# Fitting an antibody Fv to a ferric uptake regulation protein

Target, the ferric uptake regulation protein of Litorivicinus lipolyticus: MGKSEHSRIASLYRLRETLRQAEQNSGMSDWPLAEKVVYAIVGHAQHEGALLSVAEVESHVLLGDFSRATIYRALDGLKVRGAIKSTIDPDDGRVHRLSLAD

Starting Fv: VH: QVQLQQSRAELARPGASVKMSCKASGYTFTDYSMQWVKQRPGQALEWIGYIIPENGSTKNNQKFKDKATLTADKSSSTAYMQLSSLTSDDSAVYYCARMSEHEDYWGQGTTLTVSS VL: DIVLTQSPAILSVTPGDSVSLSCRASQSVGRKLHWYQQRSHESPRLLITYGSNRVSGIPSRFSGNGSGTDFTLNINSVETEDFGMYFCQQNYSSNWTFGGGTKLEIK

Computed backbone of the complex, before any changes:
Amino acid sequence: MGKSEHSRIASLYRLRETLRQAEQNSGMSDWPLAEKVVYAIVGHAQHEGALLSVAEVESHVLLGDFSRATIYRALDGLKVRGAIKSTIDPDDGRVHRLSLAD
Amino acid sequence: QVQLQQSRAELARPGASVKMSCKASGYTFTDYSMQWVKQRPGQALEWIGYIIPENGSTKNNQKFKDKATLTADKSSSTAYMQLSSLTSDDSAVYYCARMSEHEDYWGQGTTLTVSS
Amino acid sequence: DIVLTQSPAILSVTPGDSVSLSCRASQSVGRKLHWYQQRSHESPRLLITYGSNRVSGIPSRFSGNGSGTDFTLNINSVETEDFGMYFCQQNYSSNWTFGGGTKLEIK
């Protein structure tokens, strides 16, 4: 029990170190946590060939610990810093699709 | 704070044209479509269409295809709707609105009265 | 065009009553059905998106349900500021339409 649990904890520590380093290398270490998570969600989906809507981001499992208000503030903050862009869905004028600005 | 300020009430004669405006502030004008909606007194809302200010493209309710022309001026953050060949059926309040998946912002409405 | 039929046309109630407003679409609109409130002499106000998603700032006494063709707006314990018109709106088709409305009035 204890040895297997210590190995899992050590693995969690290494993942946090790796995440911190990746965030520093991307120049985002001082971003609010919600912005970091939203940015990663949008970028991952885009890499997989999908542009998520605002509603799809809001309901994403990785954002389950954040309020709706916090998620919308994060989206706005990312647009203001020029990290993401939002384009009107050509098939639905209510819907915006999110992509990385790079 | 997002605001949509619409132009003043219009009085027009049958057969004329009018052009009304909707000035946007408090957001990046080119990031959202601008919707236009008609409401005759005591009646339901009718969707006229929308414009995408970034590129000027529009989608219109087929009923209004030859009635309403939607334009936008990016430099002044202003959307326009021109109504042509006016009849008494065009007497209504006209709204501009910015609509999204989670919130809307509406102008205060512009009243058009068409009388002989 | 997709026709949205709202019923009843007029609903007369006393403050504190709970009510349900119906919107039926002539064909399926999936979840792309939205609810608006319009008080006398005011612009429309978005209440519910996608059948059931309450807009930020809308009181919790408002709720929506349904999908496809049958949608309901519920108002629990009507307050005096709730009287006015209620419209449903669909944007499933390229030609967006509104329902004819339900007038909520004081008995």

Numbering runs sequentially along each chain. The site centres on a target loop containing D92, G93 and R94, flanked by strand residues I88 and H96. Nearby target helices supply V54, A55, R68, Y72 and D76. All structures and binding effects here are computed estimates that experiments would have to confirm.

Each round modifies the baseline, the best design so far. Replacements carry forward only when they improve on it.

## Light S52->T and Y92->H

Problem: What do these replacements in CDR-L2 and CDR-L3 achieve?

Solution: Predicted affinity rises, and both enter the baseline. Neither position holds a steady target contact before or after. Light Y50 now rests against target A55, but the contacts offer no direct explanation.

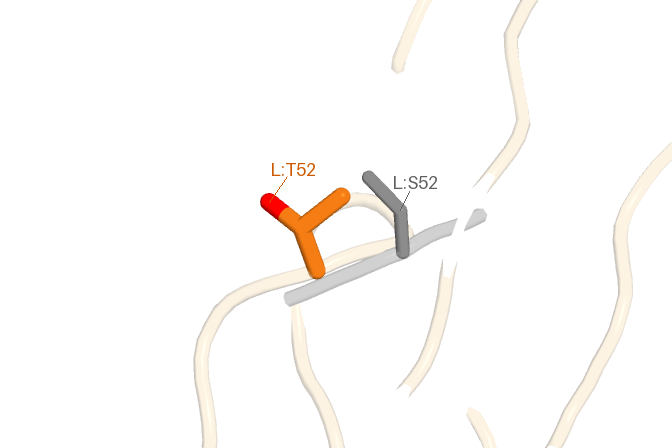
Light S52->T, with the old side chain gray and the new orange; target residues, blue elsewhere, are too distant to appear. In every panel, a dashed line is a polar contact in that particular model; a bond that most other predictions lack is treated as absent in the text.

## Heavy Y50->E and light R54->E

Problem: How do glutamates fare in CDR-H2 and CDR-L2?

Solution: They come out far behind in the prediction. Heavy Y50 covers target G93 and hydrogen-bonds to its backbone, whereas glutamate finds no lasting partner. Light position 54 also loses its backbone hydrogen bond to target R68. Either loss could contribute.

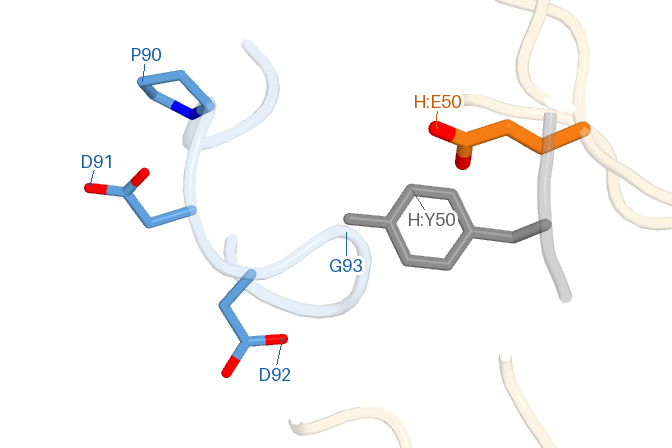
Heavy Y50->E beside target P90, D91, D92 and G93.

## Heavy S33->A

Problem: Does removing this CDR-H1 hydroxyl matter?

Solution: Predicted affinity is about unchanged, so serine stays. Alanine gives up the hydrogen bond to the target G93 backbone but still sits against that residue, suggesting the bond is dispensable.

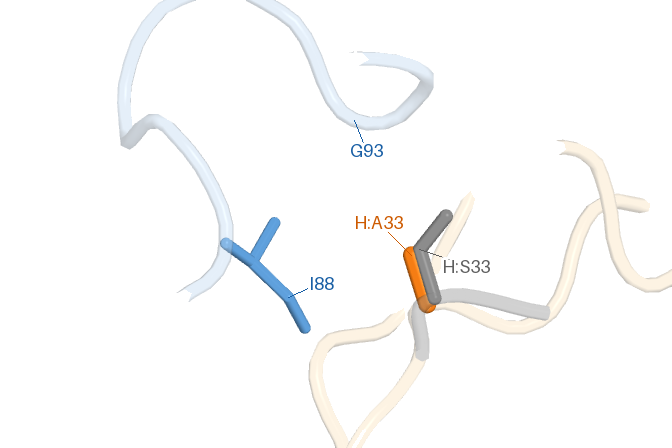
Heavy S33->A near target I88 and G93.

## Heavy H102->E and light R54->H

Problem: What follows from shifting CDR-H3 and CDR-L2 toward negative charge?

Solution: The predicted effect is roughly neutral, and the baseline stands. Heavy E102 leans on target Y72 as histidine does. Light position 54 keeps its hydrogen bond to target R68, which uses the binder's backbone and so need not depend on arginine.

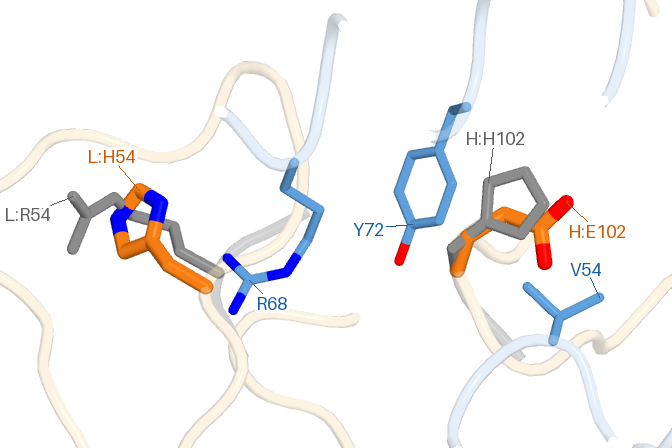
Heavy H102->E and light R54->H with target V54, R68 and Y72.

## Heavy S33->Y and K59->S

Problem: What happens with a ring in CDR-H1 and a shorter side chain in CDR-H2?

Solution: Predicted affinity falls sharply. In the baseline, heavy S33 lies against target G93, while heavy K59 only grazes target P90 and D91. The variant cannot be placed reliably, so its contacts are unknown. Crowding by tyrosine is plausible but unproven.

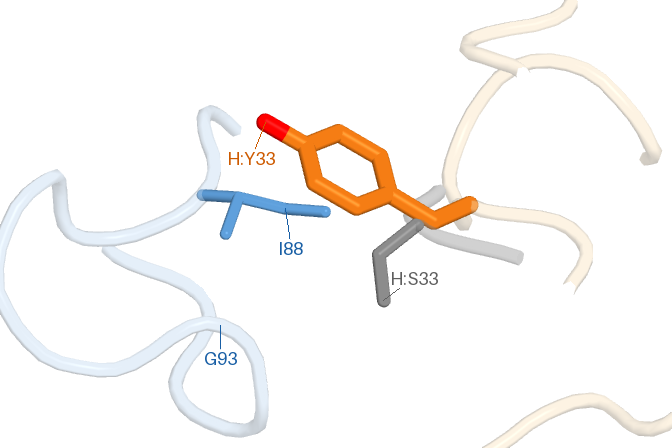
Heavy S33->Y near target I88 and G93.

## Heavy Y50->F

Problem: How does this CDR-H2 ring perform without its hydroxyl?

Solution: The prediction is about level, so tyrosine remains. Phenylalanine loses the hydrogen bond to target G93 but packs against target D92 and G93, and heavy K59 gains a salt bridge to target D91. The ring appears more important than its hydroxyl.

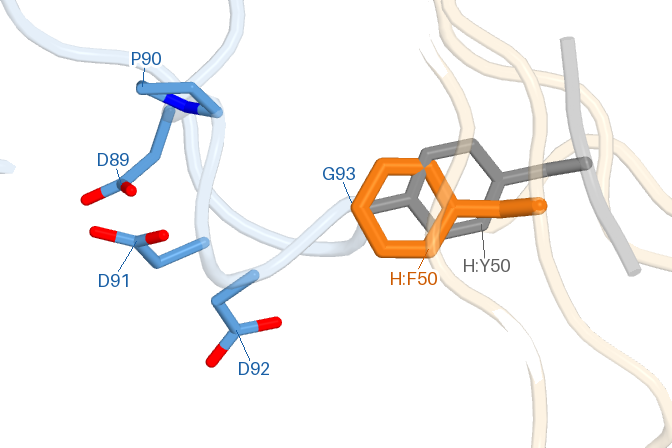
Heavy Y50->F along target D89 through G93.

## Light Q89->L and N91->Q

Problem: What comes of removing one CDR-L3 amide and lengthening another?

Solution: The predicted effect is negative. Leucine cannot reproduce the hydrogen bond from light Q89 to target R94. Light position 91 switches its bond from target D92 to R94, and light W96 loses its packing on that arginine. The loop's charges may be less well satisfied.

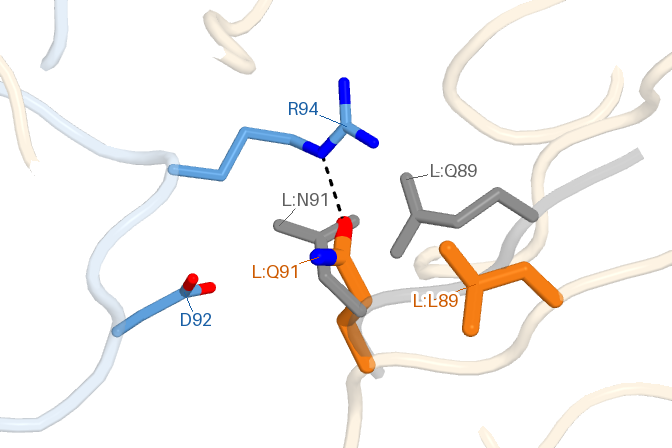
Light N91->Q and Q89->L with target D92 and R94.

## Heavy Y32->I and light N91->P

Problem: How do isoleucine in CDR-H1 and proline in CDR-L3 compare with the baseline?

Solution: They come out behind in the prediction. Heavy position 32 still meets target H96. Proline trades the hydrogen bond to target D92 for a backbone bond with target G93 and packing on R94. The pose shifts and heavy D31 and S33 lose their original hydrogen bonds, which the new contacts apparently do not repay.

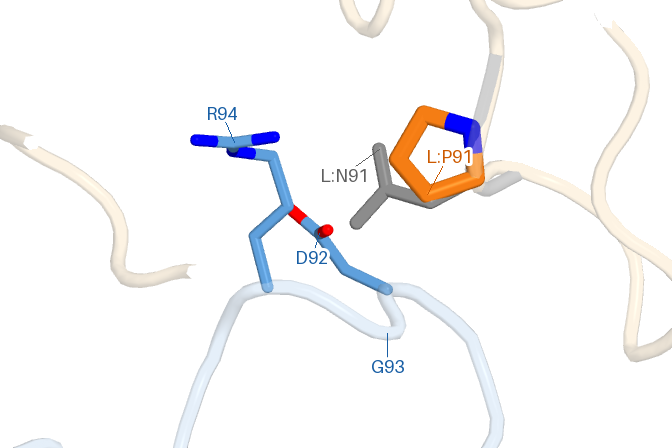
Light N91->P near target D92, G93 and R94, with the old binder laid onto the new pose.

## Heavy H102->F and light W96->Q

Problem: What do phenylalanine in CDR-H3 and glutamine in CDR-L3 bring?

Solution: Predicted affinity falls. Heavy position 102 moves from target Y72 to A55 as the pose shifts. Light W96 lies against target R94, whereas glutamine makes no stable contact. Losing an aromatic face beside arginine may hurt, though neither replacement is tested alone.

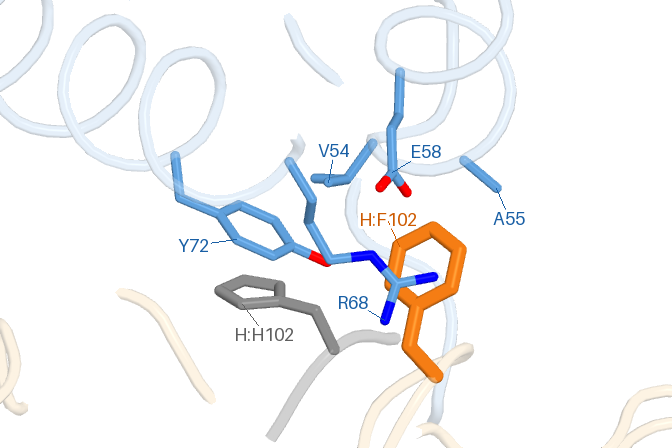
Heavy H102->F among target V54, A55, E58, R68 and Y72.

## Heavy Y32->I and light N91->E

Problem: What if the CDR-H1 isoleucine accompanies an acid in CDR-L3?

Solution: The predicted effect is strongly negative. Heavy I32 again keeps contact with target H96. Light E91 forms a salt bridge with target R94, but puts negative charge beside target D92, where asparagine offers a hydrogen bond. Only this residue differs from the proline variant, so repulsion plausibly explains the larger drop.

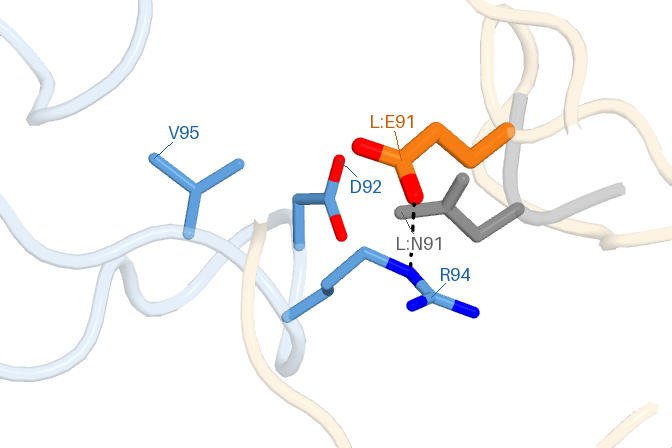
Light N91->E beside target D92, R94 and V95.

## Heavy Y32->T and light K32->G

Problem: What results from smaller residues in CDR-H1 and CDR-L1?

Solution: This round comes out behind in the prediction. Threonine retains contact with target H96, but glycine removes the salt bridge to target D92. The pose also shifts, bringing heavy D31 near the similarly charged target D76. Both electrostatic changes may contribute.

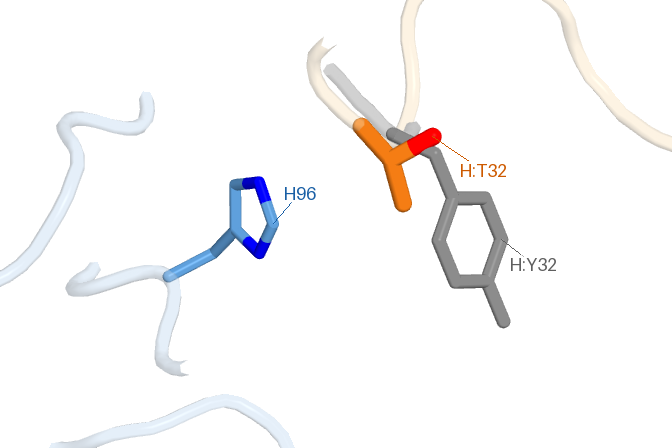
Heavy Y32->T beside target H96, with the old binder laid onto the new pose.

## Heavy I52->T and M99->D

Problem: How do polar replacements for hydrophobic residues in CDR-H2 and CDR-H3 fare?

Solution: Predicted affinity falls. Threonine scarcely reaches target I88, which isoleucine packs against. Aspartate adds a salt bridge to methionine's packing on target R94, but heavy D104 loses its own bridge there, as does light K32 with target D92. The added acid seems to disturb existing charge pairs.

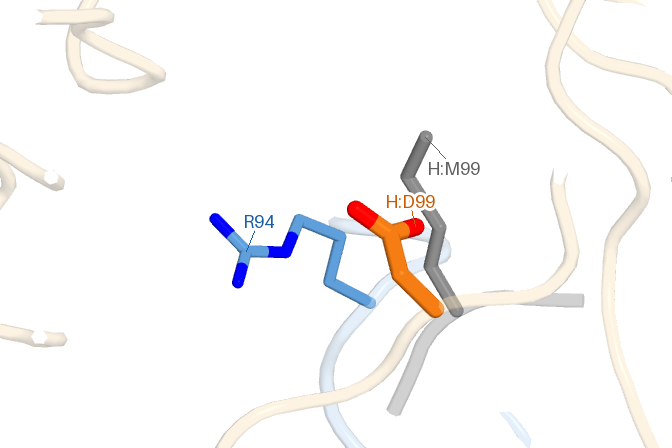
Heavy M99->D beside target R94.

## Light W96->Y

Problem: What does a different aromatic residue do in CDR-L3?

Solution: The predicted effect is positive, and tyrosine joins the baseline. Where tryptophan rests on target R94, tyrosine hydrogen-bonds to that residue's backbone and both touches and hydrogen-bonds to target D92. These gains apparently outweigh losing light K32's salt bridge and heavy E101's backbone bond with target R94.

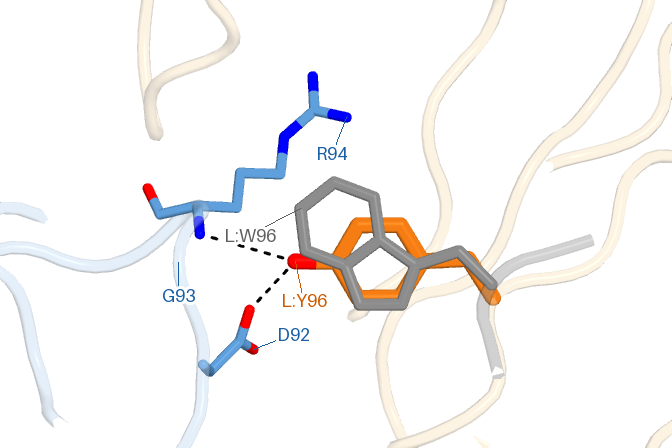
Light W96->Y with target D92, G93 and R94.

## Heavy E101->D and light Y96->W

Problem: What happens when a CDR-H3 acid shortens and the CDR-L3 tryptophan returns?

Solution: Predicted affinity falls steeply. Heavy E101 hydrogen-bonds to the backbones of target V54 and A55. Aspartate keeps the A55 bond and gains a backbone bond with target R94, but loses V54 and the packing on V95. Tryptophan forfeits tyrosine's hydrogen bonds. Shorter reach probably adds to the cost of that reversal.

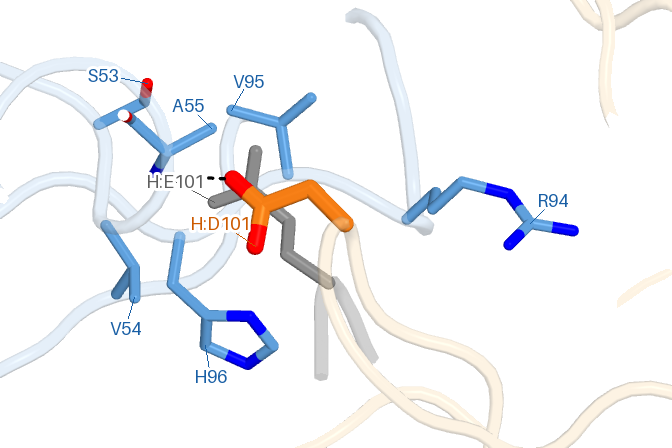
Heavy E101->D near target V54, A55, R94 and V95.

## Heavy H102->R and light N91->H

Problem: How do arginine in CDR-H3 and histidine in CDR-L3 perform?

Solution: The pair comes out ahead in the prediction and is kept. Arginine preserves contact with target Y72, adds V54 and forms a salt bridge with D76, despite the target's positive K79 nearby. Histidine maintains the hydrogen bond to target D92 while adding packing on D92 and R94. Either replacement, or both, could supply the gain.

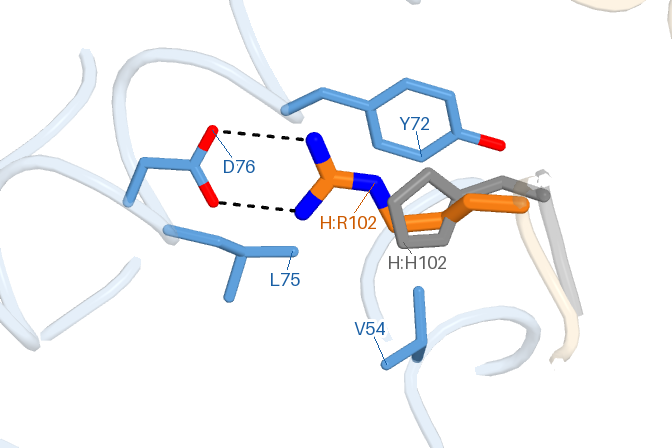
Heavy H102->R among target V54, Y72, L75 and D76.

## Heavy S33->D

Problem: What does an acid do at this CDR-H1 position?

Solution: The predicted effect is large and negative. Aspartate still touches target G93 but loses the hydrogen bond, and light R54 loses its bond to target R68. Since alanine gives up the G93 bond without evident cost, added charge or bulk is the likelier cause.

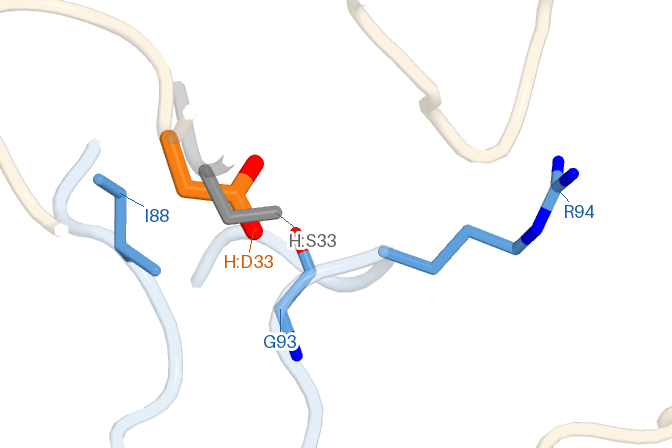
Heavy S33->D near target I88, G93 and R94.

## The resulting design

The best design carries heavy H102->R and light S52->T, N91->H, Y92->H and W96->Y. It comes out far ahead of the start in the prediction, with a confidently modelled interface.

Final Fv: VH: QVQLQQSRAELARPGASVKMSCKASGYTFTDYSMQWVKQRPGQALEWIGYIIPENGSTKNNQKFKDKATLTADKSSSTAYMQLSSLTSDDSAVYYCARMSEREDYWGQGTTLTVSS VL: DIVLTQSPAILSVTPGDSVSLSCRASQSVGRKLHWYQQRSHESPRLLITYGTNRVSGIPSRFSGNGSGTDFTLNINSVETEDFGMYFCQQHHSSNYTFGGGTKLEIK

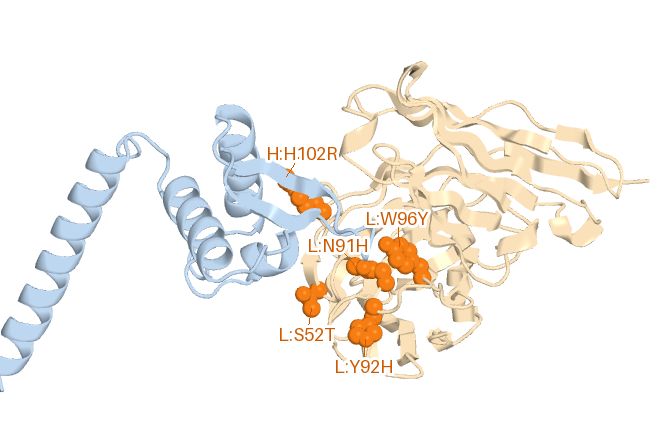
The final complex, with the target pale blue, the binder pale orange and the changed side chains as orange spheres.

## What this target wants

The predictions favor surrounding target D92, G93 and R94 with rings and neutral hydrogen-bonding groups: tyrosine at light 96, histidine at light 91, glutamine at light 89 and an aromatic residue at heavy 50. Light K32 and heavy D104 pair with the loop's charges, while heavy 33 is best kept small and uncharged.

Toward the helices, they favor glutamate at heavy 101, long enough to reach the target V54 and A55 backbones, and arginine at heavy 102 facing target D76. These preferences, like those at light 89 and 91, rest on paired replacements.

The predictions discourage extra acids around the loop, at heavy 33, 50 or 99 or light 91. Every variant carrying one falls behind, even when it makes a new salt bridge to target R94.